Student: What is the target?

Tutor: It is a nucleotidyltransferase family protein from Polaribacter. The site is a patch of helices, strands and loops with both hydrophobic and charged side chains.

Student: The target sequence is: MSKIAIVILAAGKSQRMGFAKQIIKINNEPLLKITLDKIESISDDTYCVLGANKDLILEEIHFNNTVVIDNLNYEKGLSSSISTCIEFFEKKNLNYDGVLFVLGDQPAIENEYFSSIINTFNEHKTKIIATNYDGKAGVPALFPKSFFKELKIIKGDKGAREILKNKPKSIIFESFKTNLVDIDTRKDLIDYNK

The starting binder, a nanobody numbered sequentially along its chain, is: QVQLQESGGGLEQAGDSLRLSCAASGLLLGVLASGWFRQAPGKEREFVAYIFTIGGDTYYTNSVKGRFTISRDNAKNTVYLQMNSLKPEDTAVYYCARILSEGAGLGDDDDDYWGQGTQVTVSS

Predicted starting complex, target first:
């Protein structure tokens, strides 16, 4: 059984939305909390990277067993959150076999999908298990420990996207279906999974 | 390929109403919210309204609250902006957008889908 850290990436400023999206209510729940509750339901090894809006988020959302990682470099983009996460594991001597990155703003993705990615990784421990966005690999994505050095040194605009783009033979797309489409097509996705 | 097409813009008198439409074609993945933005001459583009994919909650910039209503027709894959009690200050190019979850491709933002814009002009 592999030891996997589940990490919510939620350090962004939400600049294009003009407010802190992490605490906006969706069906009366803060957006970030919806995902937080799902990952906590399946693992005790849960982390959330915060940066922009950290104080507002901590006022509104209780992080039970989930460890908050403070990314002071959040203005450098998503790559800084990923590298900060890996550096945190090293500083705390946390020895994970892989890291599952998830986004704090995809509330339609159910906890069964996260569990399925972890199960797929247990069968393919040298592969990145990625979500399929019409042939493009994306998050949620589970990276084996063998990628941690590369994840740690990513900087600027290049980000971990180049790993997903340039290493197609290292990637398995998760076959368990999840709702990545507009809410209007959620019924079609559910029917497809029957 | 995802494409967004705005329609319904035009010239109106202050106090009148106008309804903008934004139809999407192609497969939309990872959409957090659908929305409208506007850009007046010499100004930066500003958010007008959002409707969230999950739950359908709506948000408006302060200057349009109570006058504008965002809605959607799921069967037509179309988002609407009902613009009532128009003011000359509402004059702008209106862009519709589908706002993606931030960081889905593990890179910096800019993967949102945008329409080409439709002009709304409100005369006094």
């Amino acid at each position: 059984m592999s030891k996997i850290a589940i990490v919510i990436l939620a350090a962004g400023k939400s600049q294009r939305m003009g407010f802190a999206k992490q605490i906006i209510k969706i069906n009366n729940e803060p957006l970030l909390k919806i995902t937080l509750d799902k990952i906590e339901s399946i693992s005790d090894d849960t982390y959330c990277v915060l940066g922009a809006n950290k104080d507002l988020i901590l006022e509104e959302i209780h992080f039970n067993n989930t460890v908050v990682i403070d990314n002071l470099n959040y203005e450098k983009g998503l790559s800084s959150s990923i590298s900060t996460c890996i550096e945190f594991f090293e500083k705390k001597n946390l020895n994970y076999d892989g890291v599952l990155f998830v986004l704090g703003d995809q509330p339609a993705i159910e906890n069964e999908y996260f569990s399925s990615i972890i199960n797929t990784f247990n069968e393919h421990k040298t592969k990145i298990i990625a979500t399929n966005y019409d042939g493009k690999a994306g998050v949620p994505a589970l990276f084996p420990k063998s990628f941690f050095k590369e994840l740690k040194i990513i900087k600027g605009d290049k980000g971990a996207r180049e790993i997903l783009k340039n290493k197609p033979k290292s990637i398995i797309f998760e076959s368990f279906k999840t709702n990545l489409v507009d809410i209007d097509t959620r019924k079609d996705l559910i029917d497809y999974n029957k | 390929q995802v494409q967004l097409q705005e329609s319904g813009g035009g010239l109106e008198q202050a106090g009148d109403s106008l309804r903008l439409s934004c139809a999407a074609s192609g497969l939309l993945l990872g959409v957090l919210a659908s929305g409208w933005f506007r850009q007046a001459p010499g100004k930066e583009r500003e958010f007008v309204a959002y409707i969230f994919t999950i739950g359908g909650d709506t948000y408006y910039t302060n200057s349009v609250k109570g006058r504008f209503t965002i809605s959607r027709d799921n069967a037509k894959n179309t988002v609407y902006l009902q613009m009532n009690s128009l003011k000359p200050e509402d004059t702008a190019v209106y862009y519709c957008a589908r706002i993606l979850s931030e960081g889905a491709g593990l890179g910096d933002d800019d993967d949102d889908y945008w329409g080409q814009g439709t002009q709304v002009t409100v005369s006094s």

How are changes judged?

Tutor: Every structure and outcome is computed, with nothing measured in a lab.

Student: The first candidate is Leu27→Arg/Gly105→Tyr, in CDR1 and CDR3. The starting binder has no reliable pose, so neither old residue has known partners. Would this hurt its predicted grip?

Tutor: No, it would improve it, and this becomes the current lead. Arg27 forms a salt bridge with target Asp134, and Tyr105 rests against target Tyr133 and Lys136. Both plausibly help, but their shares cannot be separated.

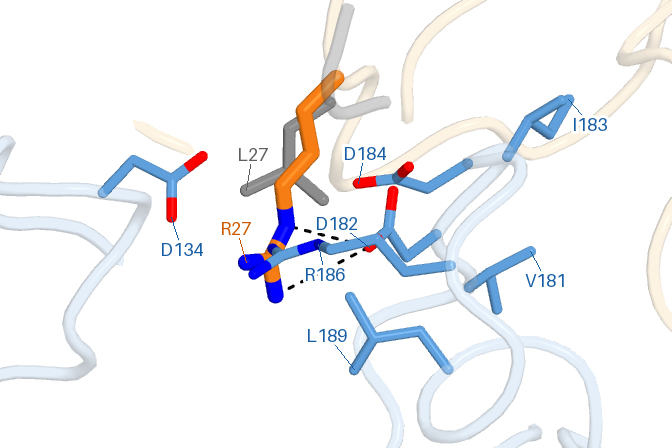
Leu27→Arg near target Asp134, Asp184 and Arg186, with the old side chain gray, the new one orange and target residues blue. Only one of the repeated predictions is pictured each time, with dashes for its possible hydrogen bonds; the discussion ignores those that don't recur across predictions.

Student: Leu32 in CDR1 touches target Met17 and Asp105. Is Leu32→Ile predicted to be better, worse or the same?

Tutor: About the same, so Leu32 stays. Isoleucine keeps the contact with target Asp105 but loses Met17, and binder Asp108 lets go of target Asp157. A similar hydrophobic side chain seems tolerable here.

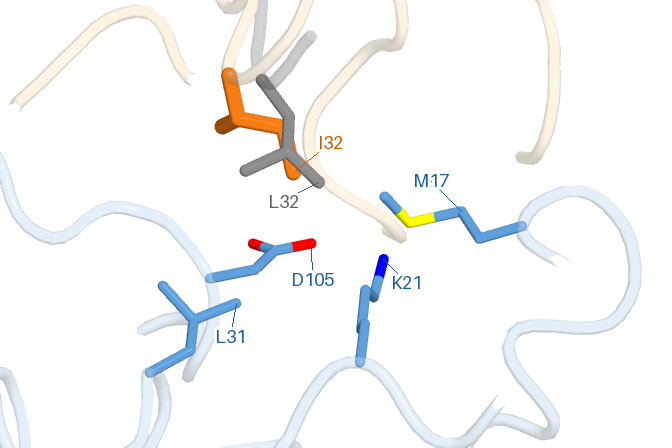
Leu32→Ile with target Met17, Leu31 and Asp105.

Student: Binder Tyr105 lies against target Tyr133 and Lys136. Is Tyr105→Pro bad news for predicted binding?

Tutor: Yes, and the binder can no longer be placed reliably. Proline removes the broad aromatic face and restricts the backbone, and either could matter.

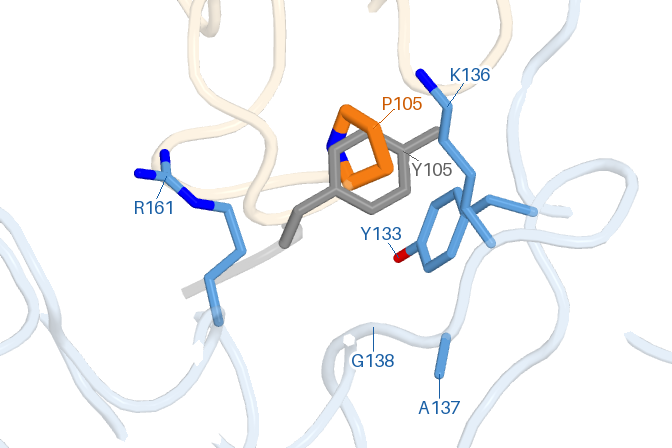
Tyr105→Pro with target Tyr133, Lys136 and Arg161.

Student: Would Tyr105→Arg, replacing that same ring beside target Tyr133 and Lys136, hurt the modelled grip?

Tutor: Yes, it would weaken it, again leaving no dependable pose. Arginine is long but brings positive charge toward target Lys136. Since proline also does worse, the missing ring is a likely common cause, and Tyr105 stays.

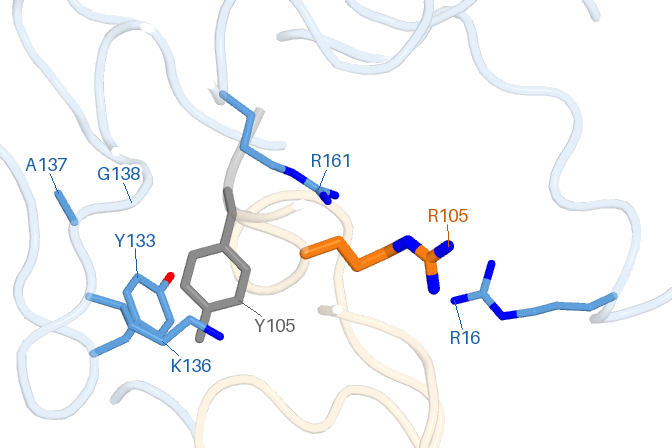
Tyr105→Arg laid onto the earlier design's pose, with target Tyr133, Lys136 and Arg161.

Student: Glu102 in CDR3 makes a salt bridge with target Lys21, and its backbone hydrogen-bonds to target Asp105. How does Glu102→Tyr compare in the predictions?

Tutor: Worse, with no trustworthy pose. Tyrosine cannot balance the lysine's charge, and its ring may be too bulky.

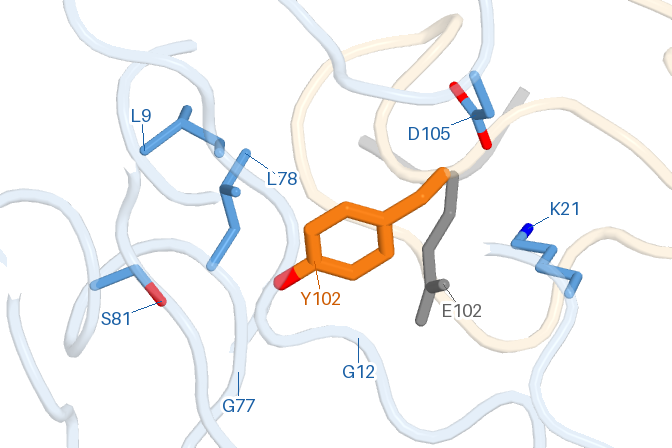
Glu102→Tyr with target Lys21, Leu78 and Asp105.

Student: Is Glu102→Met, at that same contact with target Lys21, bad news for computed binding?

Tutor: Yes, the pose again becomes uncertain. Methionine is flexible and closer to glutamate in size, so the lost negative charge explains both results better than bulk does. Glu102 is kept.

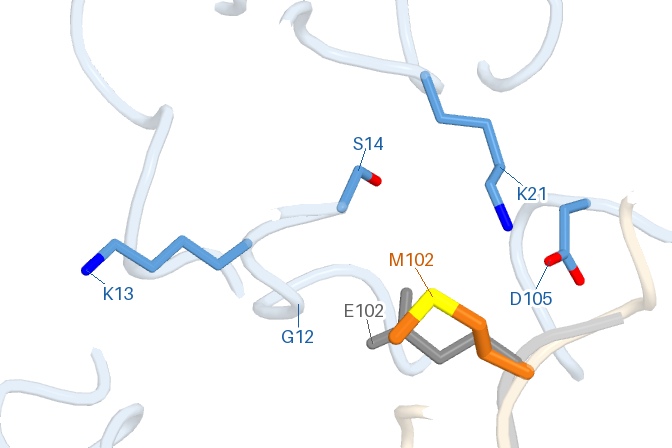
Glu102→Met with target Ser14, Lys21 and Asp105.

Student: Phe52 in CDR2 sits against target Met17, Ile24 and Ile26. Would Phe52→Leu hurt the predicted grip?

Tutor: Yes, and no convincing pose remains, so Phe52 stays. Leucine is hydrophobic too, but probably cannot span this patch as the flat ring does.

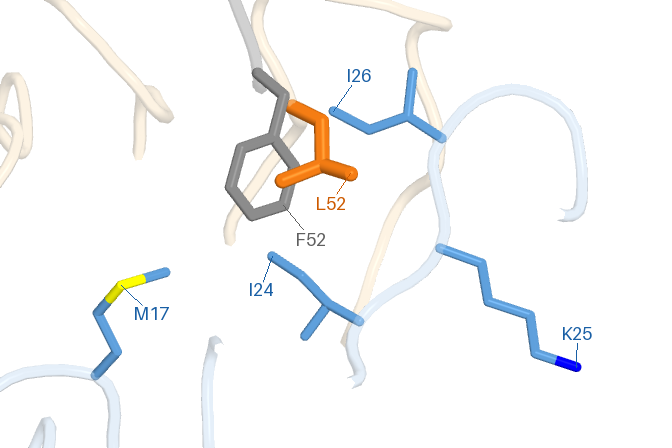
Phe52→Leu with target Met17, Ile24 and Ile26.

Student: Ala104 in CDR3 touches target Tyr133 and makes a backbone hydrogen bond with target Val139. Is Ala104→Pro expected to be better, worse or the same?

Tutor: About the same, so the current lead stands. Proline keeps both interactions and reaches target Leu103, while binder Leu32 slips off target Asp105. The loop apparently accommodates the rigid ring without profiting from it.

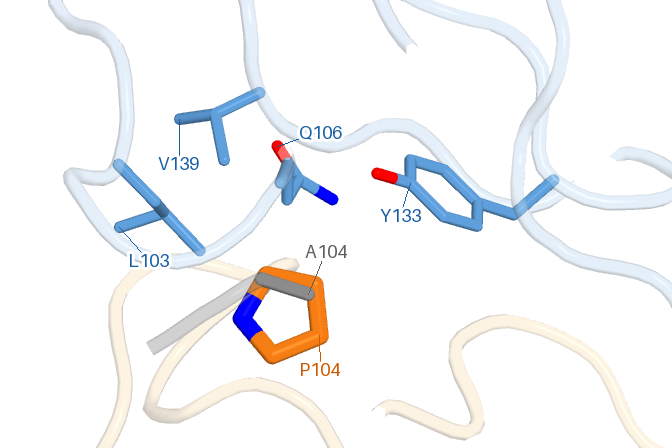
Ala104→Pro with target Leu103, Tyr133 and Val139.

Student: Is Ala104→Leu, also beside target Tyr133 and Val139, bad news for predicted binding?

Tutor: No, it's good news, and this becomes the current lead. Leucine keeps the same partners. Elsewhere, binder Arg98 gains a salt bridge with target Asp182, Ser101 a hydrogen bond to target Asp105, and Leu106 a backbone bond with target Ala160. The larger hydrophobic side chain may seat CDR3 more snugly.

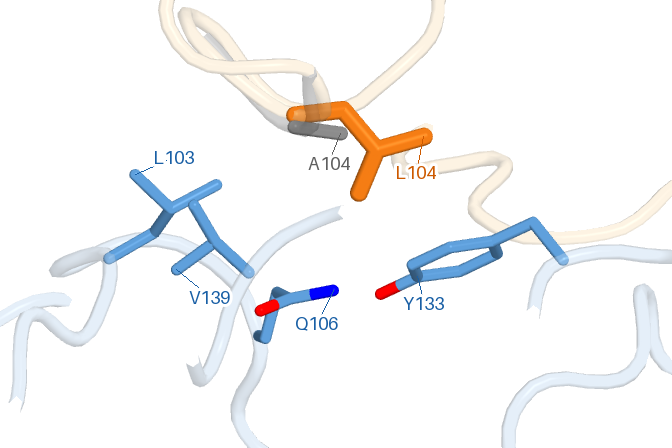
Ala104→Leu with target Leu103, Tyr133 and Val139.

Student: Ile54 in CDR2 touches target Pro107 and Ala108. Would Ile54→Ser hurt the modelled grip?

Tutor: No, it should hold about steady, and Ile54 stays for now. Serine still meets target Pro107 and hydrogen-bonds to target Asp182, but binder Leu28, Val31 and Arg98 lose contacts with that aspartate. The gain and losses may cancel.

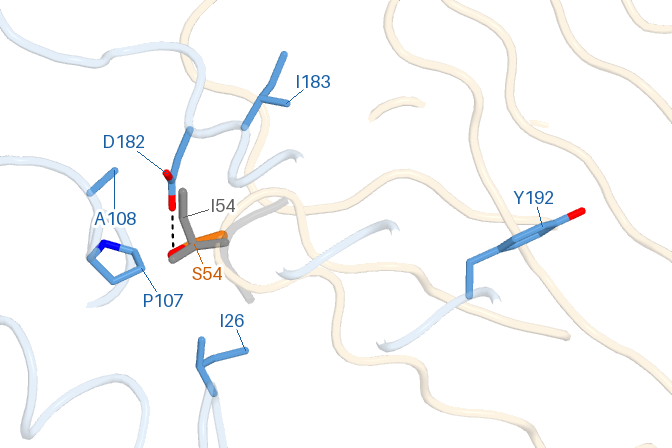
Ile54→Ser with target Pro107, Ala108 and Asp182.

Student: Leu104 touches target Tyr133 and bonds through its backbone to target Val139. Is Leu104→Ser predicted to be better, worse or the same?

Tutor: Worse, so leucine remains. Serine preserves both interactions, but binder Leu28, Leu29 and Phe47 lose contacts with target Asp182, Leu180 and Phe19, respectively. A small polar side chain probably fills this spot less well, with effects that spread beyond it.

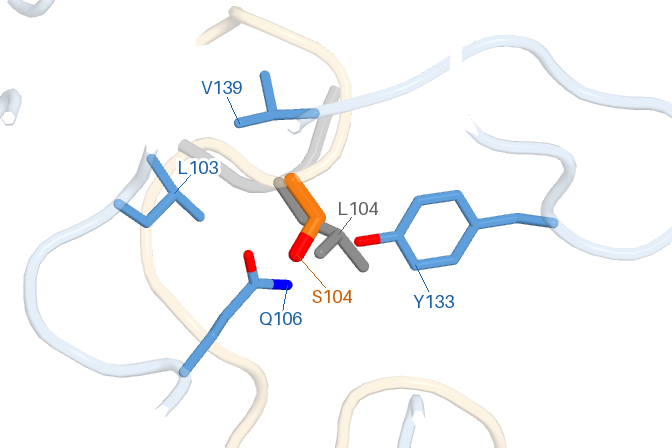
Leu104→Ser with target Leu103, Tyr133 and Val139.

Student: Binder Ile54 still rests on target Pro107 and Ala108. Is Ile54→Tyr bad news for computed binding?

Tutor: No, it's good news, giving a new current lead. Tyrosine keeps those partners and extends to target Ile26, Ile34 and Asp182, although binder Val31 loses its packing with Asp182. The ring seems to reach hydrophobic surface that isoleucine and serine both miss.

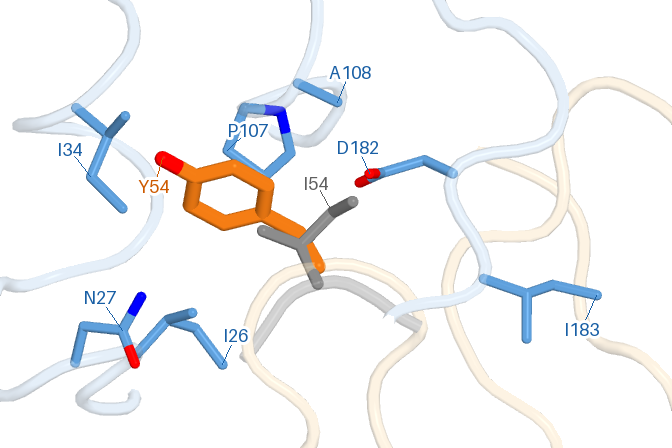
Ile54→Tyr with target Ile26, Ile34, Pro107 and Ala108.

Student: Binder Tyr54 now covers that patch, and Tyr105 meets target Tyr133 and Lys136. Would Tyr54→Ile/Tyr105→Asn hurt the predicted grip?

Tutor: Yes, it would weaken it greatly, so both tyrosines stay. Ile54 reaches only target Pro107 and Ala108, and Asn105 only target Lys136. Undoing the gain at 54 probably explains some of the drop, but asparagine's own effect is not isolated.

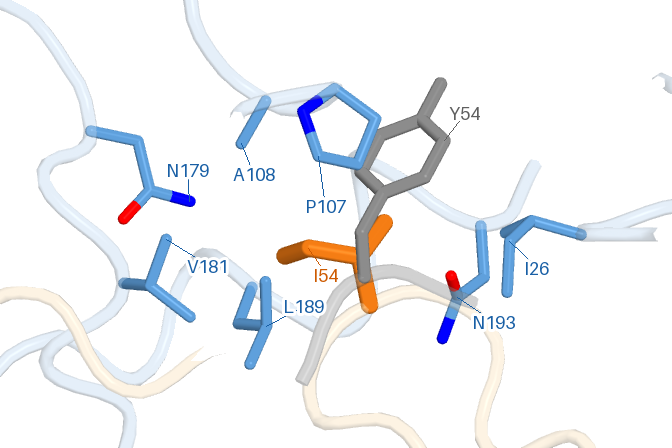
Tyr54→Ile with target Ile26, Pro107 and Ala108.

Student: Leu29 in CDR1 contacts target Tyr133, Asp134, Leu180 and Val181. How does Leu29→Phe compare in the predictions?

Tutor: Better, and it becomes the current lead. Phenylalanine has the same neighbours, but binder Gly26 gains backbone hydrogen bonds with target Thr185, and framework Ala24 meets target Ile183. Some contacts go, including binder Gly30's backbone bond with target Leu180. The larger ring may shift CDR1 into a better fit.

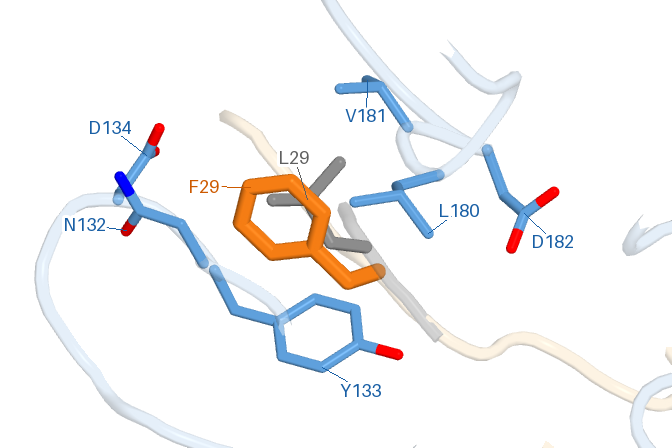
Leu29→Phe with target Tyr133, Asp134, Leu180 and Val181.

Student: Binder Phe52 touches target Met17, Ile24 and Ile26, while Leu104 meets target Tyr133 and Val139. Is Phe52→Tyr/Leu104→Ile bad news for modelled binding?

Tutor: Yes, very bad news, and neither change is kept. Tyr52 trades target Ile26 for Phe19, while Ile104 keeps leucine's partners. Binder Gly26, Arg27 and Tyr54 lose contacts with target Thr185, Asp134 and Ile34, respectively. The added hydroxyl, the branching near the backbone, or both could be responsible.

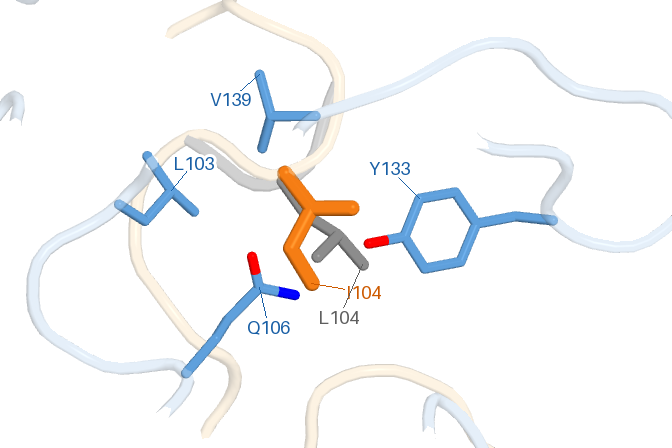
Leu104→Ile with target Leu103, Tyr133 and Val139.

Student: In the current lead, Tyr54 lies against target Ile26, Ile34, Pro107 and Ala108. Would Tyr54→Met hurt the predicted grip?

Tutor: Yes, it would weaken it, so tyrosine stays. Methionine holds target Ile26 and Pro107 but misses Ile34 and Ala108. A slender chain seems to cover this surface less fully than a ring.

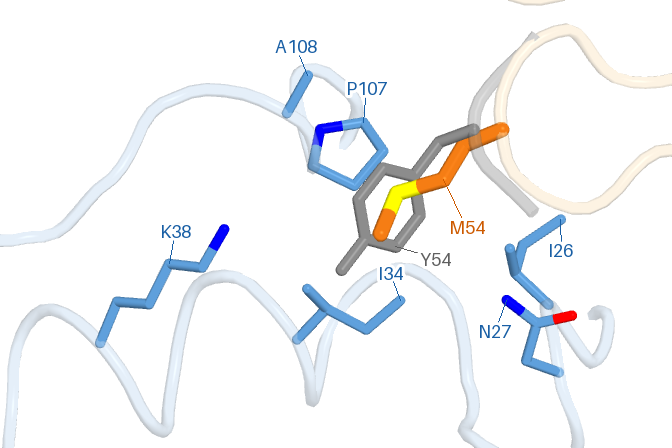
Tyr54→Met with target Ile26, Ile34, Pro107 and Ala108.

Student: Gly26 in CDR1 hydrogen-bonds through its backbone to target Thr185. Is Gly26→His expected to be better, worse or the same?

Tutor: Worse, so glycine stays. Histidine makes no lasting target contact. Binder Arg27 loses its salt bridge with target Asp134 and Ala24 leaves target Ile183, though binder Asn74 gains a hydrogen bond to target Asp188. Glycine probably allows a close approach or backbone shape that histidine cannot.

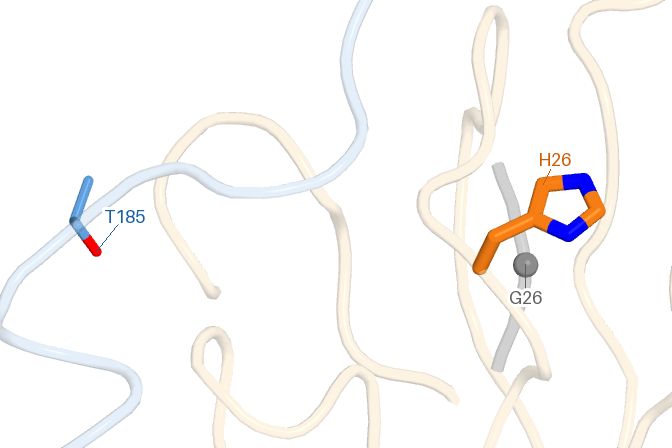
Gly26→His with target Thr185.

Student: Which design comes out best overall?

Tutor: The one carrying Leu27→Arg/Leu29→Phe/Ile54→Tyr/Ala104→Leu/Gly105→Tyr. It is predicted to bind far better than the start, with a confidently modelled interface.

Its sequence is: QVQLQESGGGLEQAGDSLRLSCAASGRLFGVLASGWFRQAPGKEREFVAYIFTYGGDTYYTNSVKGRFTISRDNAKNTVYLQMNSLKPEDTAVYYCARILSEGLYLGDDDDDYWGQGTQVTVSS

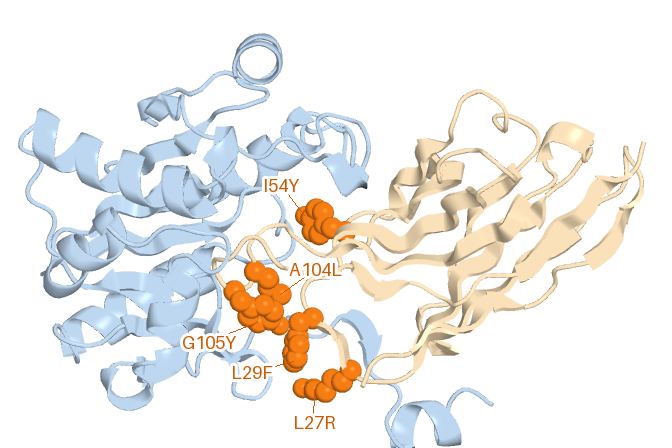
The whole final complex, with the target pale blue, the binder pale orange and side chains that differ from the start as orange spheres.

Student: So what does this target want from a binder?

Tutor: The predictions favor contact from all three loops. In CDR1, they favor glycine at 26 beside target Thr185 and phenylalanine at 29 against target Tyr133 and Leu180. Arginine at 27 pairs with target Asp134 and Asp184, though its benefit is never isolated. In CDR2, they favor rings, with Phe52 over target Met17, Ile24 and Ile26, and Tyr54 reaching target Ile34.

In CDR3, they favor a negative charge at 102 for target Lys21, leucine at 104 beside target Tyr133, and tyrosine at 105 against target Tyr133 and Lys136. Binder Leu106 also settles among hydrophobic residues, and Asp109, Asp110 and Asp112 pair with the target's positive side chains, though none of these is varied.

The predictions argue against replacing the rings at 52, 54 and 105 with nonaromatic side chains, removing the charge at 102, putting serine at 104 or adding bulk at 26. Even the conservative-looking pair Phe52→Tyr/Leu104→Ile is predicted to cost a great deal.